The target is a maleylpyruvate isomerase N-terminal domain-containing protein from Micrococcales.

Target sequence: MTEHASQLCRQAQARLMHRVVQLTDKDIRSPSLLPDWTVGHVLTHLARNADAHSRRLSGALHGRDVPKYESGQEQRRNEIQEGSTRSAREIIADLNVSMSHLEEIFTQCTSSRVA

Starting antibody Fv, numbered sequentially along each chain: VH: QVQLQQSDAELVKPGASVKISCKASGYTYTKDESHWAKQKPEQGLEWIGYILPDLYLIKYNEKFKGKATLTADKSSSTAYMQLNSLTSEDSAVYFCKRAYLDHWGQGTTLTVSS VL: DIQMTQSPASLSVSVGETVTITCRASENIVGLLAWYQQKQGKSPQLLVYAAKNLDDGVPSRFSGSGSGTQYSLKINSLQSEDFGSYYCQHSLGGRWTFGGGTRLEIK

Nothing here was measured: the structures and binding outcomes are all computed predictions.

## Step 1: Heavy-chain D102W, light-chain G94L

Heavy-chain Asp102 (CDR-H3) grazed target Arg89, and light-chain Gly94 (CDR-L3) made a backbone hydrogen bond to target Ser100. I'd call the pair neutral for predicted binding, so the starting design remained the parent. The tryptophan packed on Arg89 and the leucine on target Ser100, His101 and Glu104. Heavy-chain Lys59 lost its salt bridge to Glu104, possibly offsetting that packing.

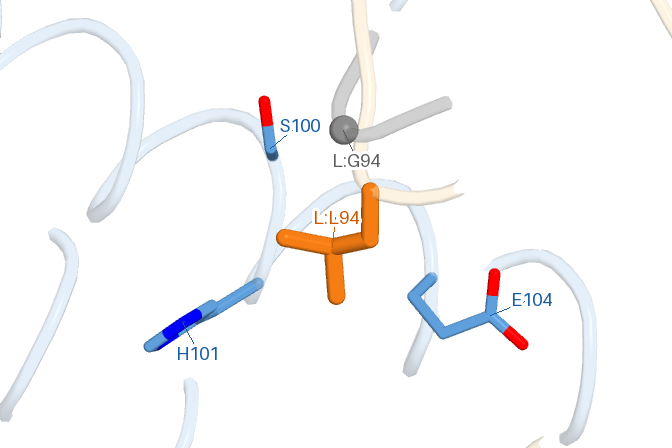
Light-chain G94L by target Ser100, His101 and Glu104, with the old side chain gray, the new one orange and target residues blue. In every panel, a dashed line is a polar contact in that particular model; the text follows the consensus of the predictions, so the two can differ.

## Step 2: Heavy-chain D54Y, light-chain N53K

Neither heavy-chain Asp54 (CDR-H2) nor light-chain Asn53 (CDR-L2) had a steady target contact. Against the parent, the pair likely won on modelled binding, and both were kept. The tyrosine packed on target Arg55, and the lysine hydrogen-bonded to the backbone of target Leu23. Longer side chains apparently reached unused surface, though either could have driven the gain.

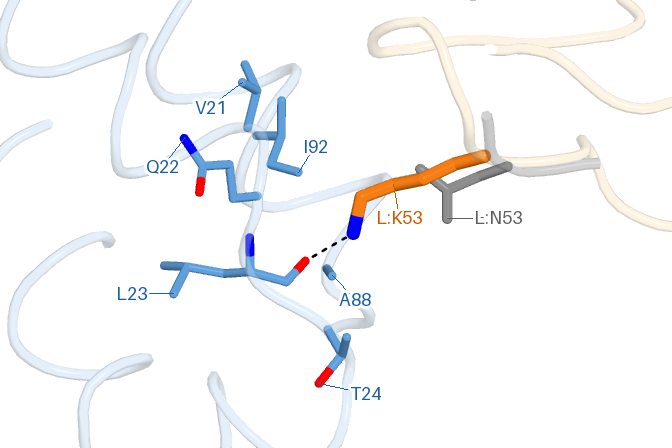
Light-chain N53K near target Val21, Gln22, Leu23 and Thr24.

## Step 3: Heavy-chain E33D and L55F, light-chain V30I

Heavy-chain Glu33 (CDR-H1) hydrogen-bonded to and packed on target His101. Heavy-chain Leu55 (CDR-H2) lay against target Ser54, Arg55, Ser58 and His101, and light-chain Val30 (CDR-L1) against target Ala14 and His18.

By the model's reckoning, this variant was a stronger binder, and it became the parent. The aspartate preserved both His101 interactions. The phenylalanine added target Asp51 and Ile105, retaining only a backbone hydrogen bond at Ser58, and the isoleucine added target Met17. Larger hydrophobic groups plausibly covered the helices better, but no substitution was isolated.

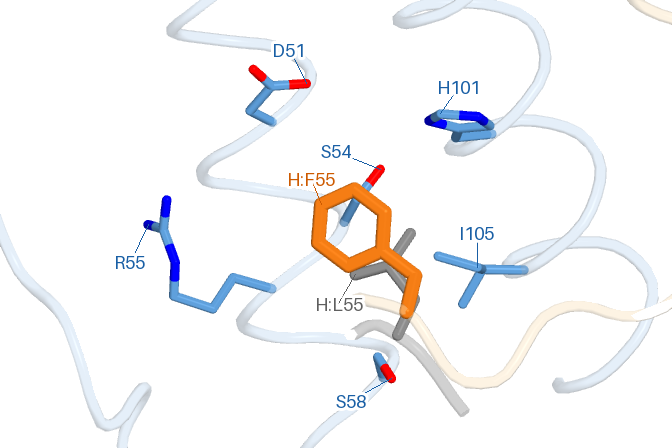
Heavy-chain L55F among target Asp51, Ser54, Arg55, Ser58, His101 and Ile105.

## Step 4: Light-chain I30P

Light-chain Ile30 packed on target Ala14, Met17 and His18. The predicted effect of I30P on binding was negligible, so isoleucine stayed. Proline touched the same residues, suggesting that a compact nonpolar ring also suited this patch.

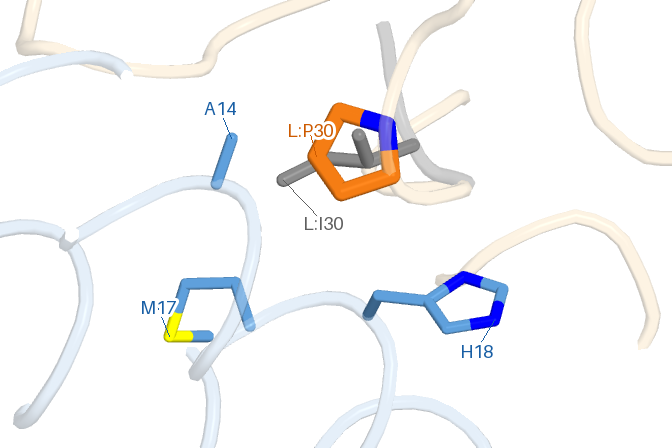
Light-chain I30P against target Ala14, Met17 and His18.

## Step 5: Heavy-chain D33P

Heavy-chain Asp33 packed on target His101 and hydrogen-bonded to it. For the D33P variant, computed binding strength shrank, and it was dropped. Proline packed on target Val97 and His101 but could not make the hydrogen bond. Glutamate and aspartate had both supplied it, so its loss was the likely cost.

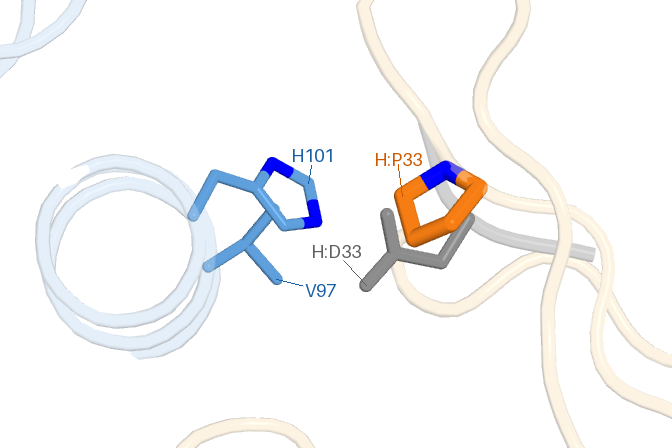
Heavy-chain D33P beside target Val97 and His101.

## Step 6: Heavy-chain D102W

Heavy-chain Asp102 by now packed on target Arg89. Predicted binding by the D102W variant trailed that of the parent, so aspartate stayed. Tryptophan still touched Arg89, but heavy-chain Tyr100 lost its backbone hydrogen bond there. Removing a negative charge near arginine may have hurt, a cost that the different parent or accompanying substitution could have masked in step 1.

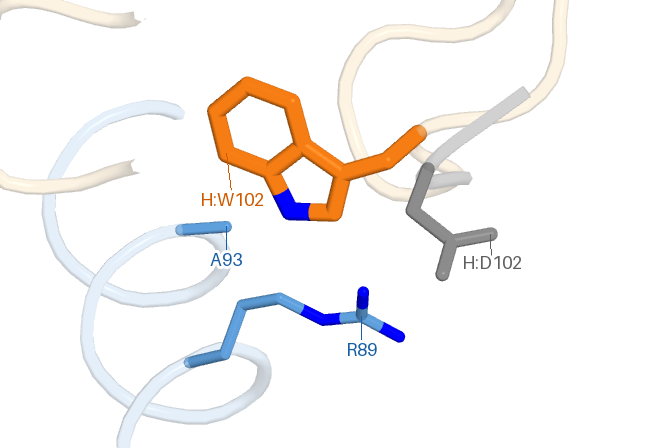
Heavy-chain D102W near target Arg89 and Ala93.

## Step 7: Heavy-chain K31N and Y100P

Heavy-chain Lys31 (CDR-H1) formed a salt bridge with target Asp51, close to the like charges of target Arg48 and Arg55. Heavy-chain Tyr100 (CDR-H3) packed on target Ala93, Asp94 and Val97, and hydrogen-bonded to Asp94 and, through its backbone, Arg89.

I'd call the pair a loser for predicted binding, and neither was kept. Asparagine reduced the salt bridge to a hydrogen bond, while proline retained the packing but neither hydrogen bond. The lost charge pair or a constrained CDR-H3 backbone could have been responsible.

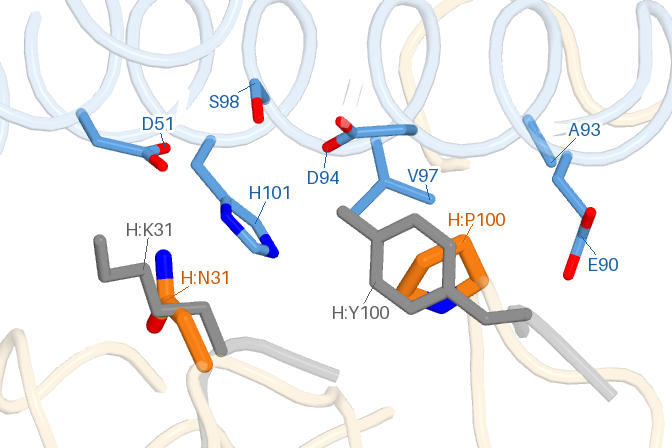
Heavy-chain Y100P and K31N with target Asp51, Ala93, Asp94 and Val97.

## Step 8: Heavy-chain Y56N, light-chain L32I

Heavy-chain Tyr56 (CDR-H2) packed on target His62 and Arg64, hydrogen-bonding to the latter. Light-chain Leu32 (CDR-L1) touched target Val21 and Asn96. Against the parent, the pair likely lost on modelled binding and was discarded. Asparagine held His62 but gave up Arg64, and isoleucine retained only Val21. Reduced coverage at either site could explain the decline.

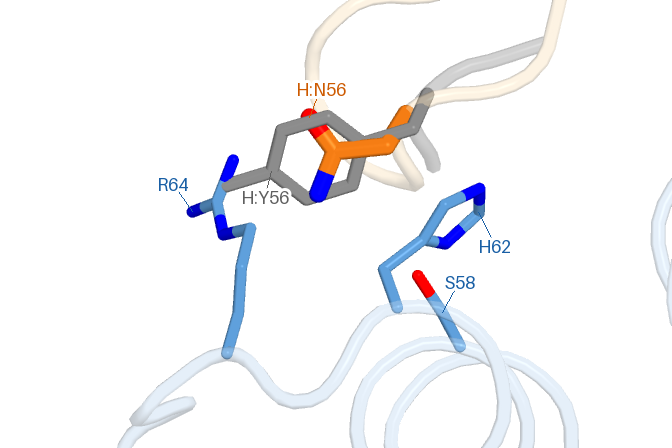
Heavy-chain Y56N near target Ser58, His62 and Arg64.

## Step 9: Heavy-chain Y100L

Heavy-chain Tyr100 still lay on target Ala93, Asp94 and Val97, with hydrogen bonds to target Asp94 and Arg89. By the model's reckoning, Y100L bound more strongly, and it became the parent. Leucine preserved the packing and the backbone bond to Arg89, losing the bond to Asp94. The contacts alone did not explain the gain. Perhaps leucine fitted this largely nonpolar spot better, without proline's backbone constraint.

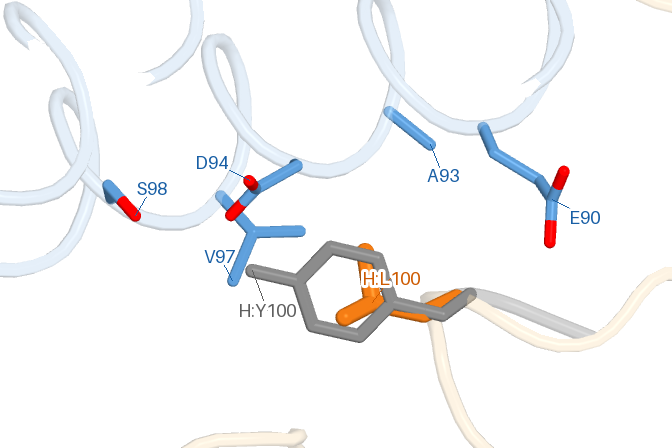
Heavy-chain Y100L against target Ala93, Asp94 and Val97.

## Step 10: Light-chain G94S

Light-chain Gly94 hydrogen-bonded to target Ser100 through its backbone. G94S had no real effect on predicted binding, so glycine stayed. Serine made the same bond, and its side chain seemingly added nothing.

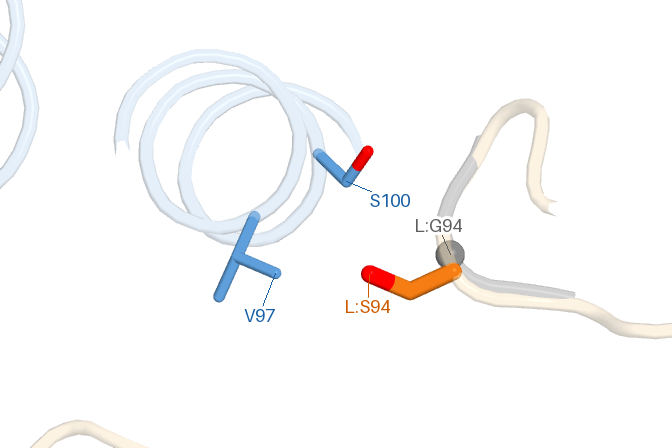
Light-chain G94S near target Val97 and Ser100.

## Step 11: Heavy-chain A99L, light-chain S91T and G94S

Heavy-chain Ala99 (CDR-H3) brushed target Val97. Light-chain Ser91 and Gly94 (CDR-L3) made backbone hydrogen bonds to target Asn96 and Ser100, respectively. For this variant, computed binding strength fell sharply, and the parent stood.

Both backbone bonds survived, the new serine also bonded to target His101, and the leucine packed on Val97. However, heavy-chain Leu100 lost its packing on target Asp94 and its bond to target Arg89. Since G94S alone had been neutral, I suspect crowding from A99L or the branched threonine.

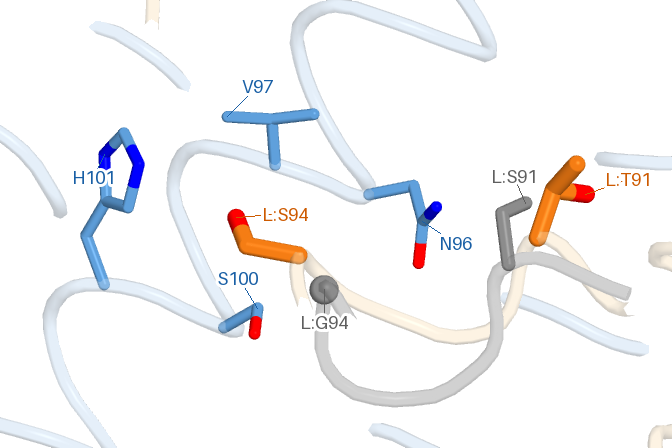
Light-chain G94S and S91T by target Asn96, Val97, Ser100 and His101.

## Step 12: Heavy-chain L52F, light-chain Y49A and G93K

Heavy-chain Leu52 (CDR-H2) packed on target His101, and light-chain Tyr49 (framework) on target Arg89. Light-chain Gly93 (CDR-L3) skimmed target Asn96 and Ser100. Predicted binding by this variant resembled that of the parent, which was retained. Phenylalanine and alanine kept their predecessors' partners, and lysine formed a salt bridge with target Glu103. Heavy-chain Tyr29 lost a hydrogen bond to target Arg48, so gains and losses may have cancelled.

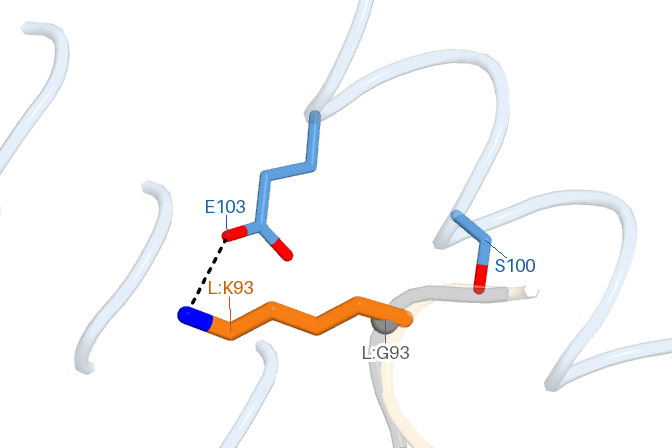
Light-chain G93K near target Ser100 and Glu103.

## Step 13: Heavy-chain K59N

Heavy-chain Lys59 (CDR-H2) packed on target Glu104 and formed a salt bridge with it. I'd call K59N neutral for predicted binding, and lysine stayed. Asparagine hardly reached Glu104, suggesting that the bridge was worth little, as is common when water competes for the charges.

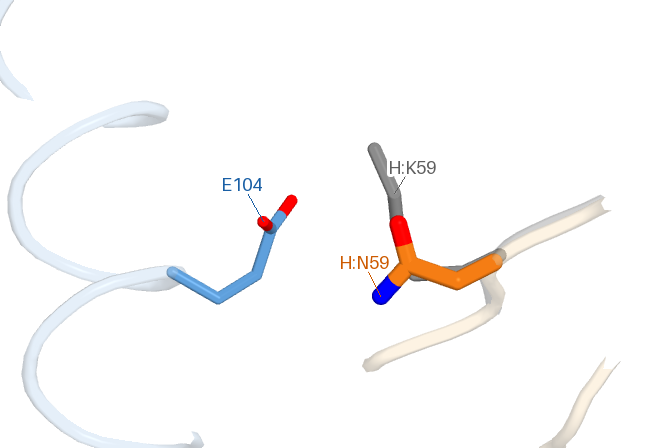
Heavy-chain K59N beside target Glu104.

## Step 14: Light-chain Y49S

Light-chain Tyr49 rested on target Arg89. Against the parent, Y49S likely tied on modelled binding and was not kept. Serine made only glancing contact, while light-chain Asp55 gained a salt bridge to Arg89 and light-chain Lys53 packed on target Ile92. These neighbors may have compensated for the missing ring.

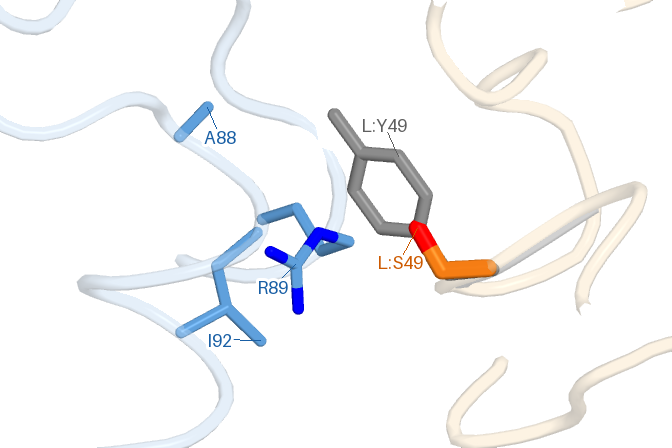
Light-chain Y49S near target Ala88, Arg89 and Ile92.

## Step 15: Heavy-chain L101I

Heavy-chain Leu101 (CDR-H3) only grazed target Arg89. By the model's reckoning, L101I bound about as well as the parent, so leucine stayed. Isoleucine made no steady contact, and heavy-chain Leu100 lost its backbone bond to Arg89. That bond, also lost in step 14, therefore looked dispensable and an unlikely sole cause of earlier declines.

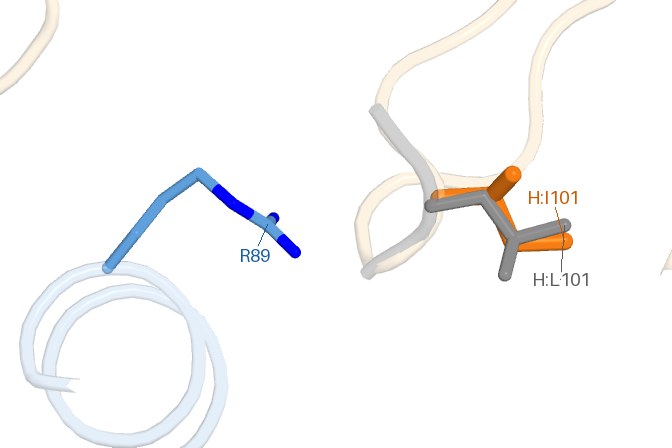
Heavy-chain L101I near target Arg89.

## Step 16: Light-chain Y49F and S91K

Light-chain Tyr49 packed on target Arg89, and light-chain Ser91 made a backbone hydrogen bond to target Asn96. The pair had little effect on predicted binding and was left behind. Both contacts persisted, presumably because neither needed the original hydroxyl.

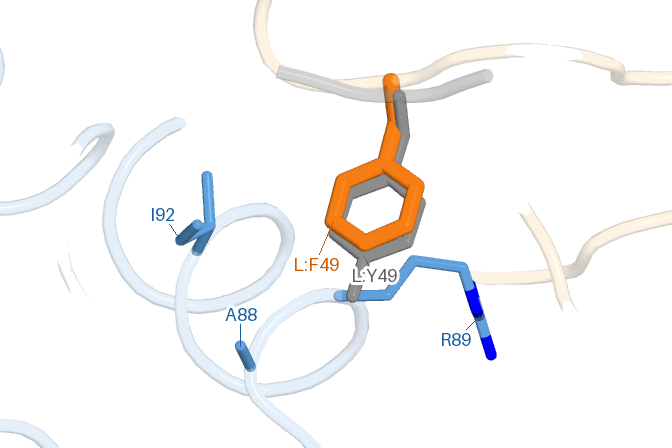
Light-chain Y49F near target Ala88, Arg89 and Ile92.

## Step 17: Heavy-chain L57F

Heavy-chain Leu57 (CDR-H2) packed on target His101, Glu104 and Ile105. For the L57F variant, computed binding strength shrank, so leucine stayed. The new ring touched the same residues, but heavy-chain Phe55 lost Ile105 and heavy-chain Lys31 lost its salt bridge to target Asp51. The extra bulk probably displaced its neighbors.

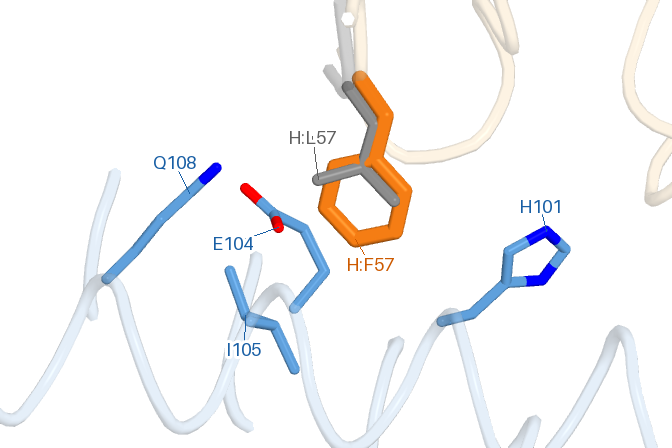
Heavy-chain L57F by target His101, Glu104, Ile105 and Gln108.

## What this target wants

The best design came from step 9 and carried heavy-chain E33D, D54Y, L55F and Y100L with light-chain V30I and N53K. It was predicted to bind far better than the starting design, with a confidently modelled interface.

Its sequences: VH: QVQLQQSDAELVKPGASVKISCKASGYTYTKDDSHWAKQKPEQGLEWIGYILPYFYLIKYNEKFKGKATLTADKSSSTAYMQLNSLTSEDSAVYFCKRALLDHWGQGTTLTVSS VL: DIQMTQSPASLSVSVGETVTITCRASENIIGLLAWYQQKQGKSPQLLVYAAKKLDDGVPSRFSGSGSGTQYSLKINSLQSEDFGSYYCQHSLGGRWTFGGGTRLEIK

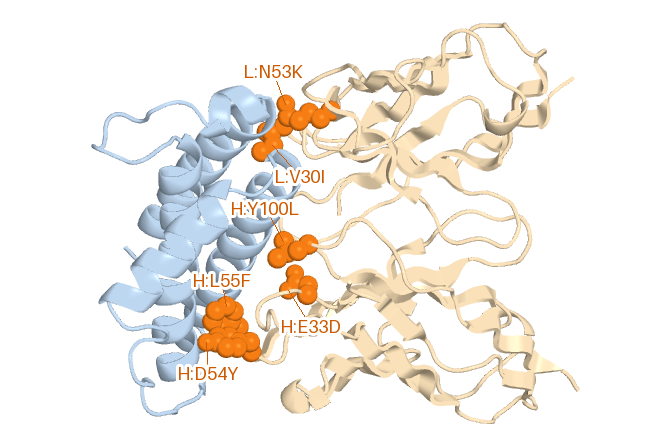
The whole final complex, with the target pale blue, the binder pale orange and side chains that differ from the start as orange spheres.

The predictions favor surrounding target His101 with a hydrogen-bonding acid at heavy-chain 33, leucine at heavy-chain 57 and hydrophobic residues at heavy-chain 52 and 55. They also favor leucine at heavy-chain 100, over target Ala93 and Val97, and aspartate at heavy-chain 102, near target Arg89.

With less certainty, because these were changed in groups, they favor heavy-chain Lys31 by target Asp51, heavy-chain Phe55 by target Ile105, heavy-chain Tyr56 on target His62 and Arg64, and light-chain Leu32 and Lys53 around target Val21. Light-chain 30 accepted isoleucine or proline, while light-chain 49 and 94 and heavy-chain 59 and 101 tolerated the changes tried there alone.

The predictions disfavor proline at heavy-chain 33, phenylalanine at heavy-chain 57, tryptophan at heavy-chain 102 and, most strongly, the combination of heavy-chain A99L with light-chain S91T and G94S.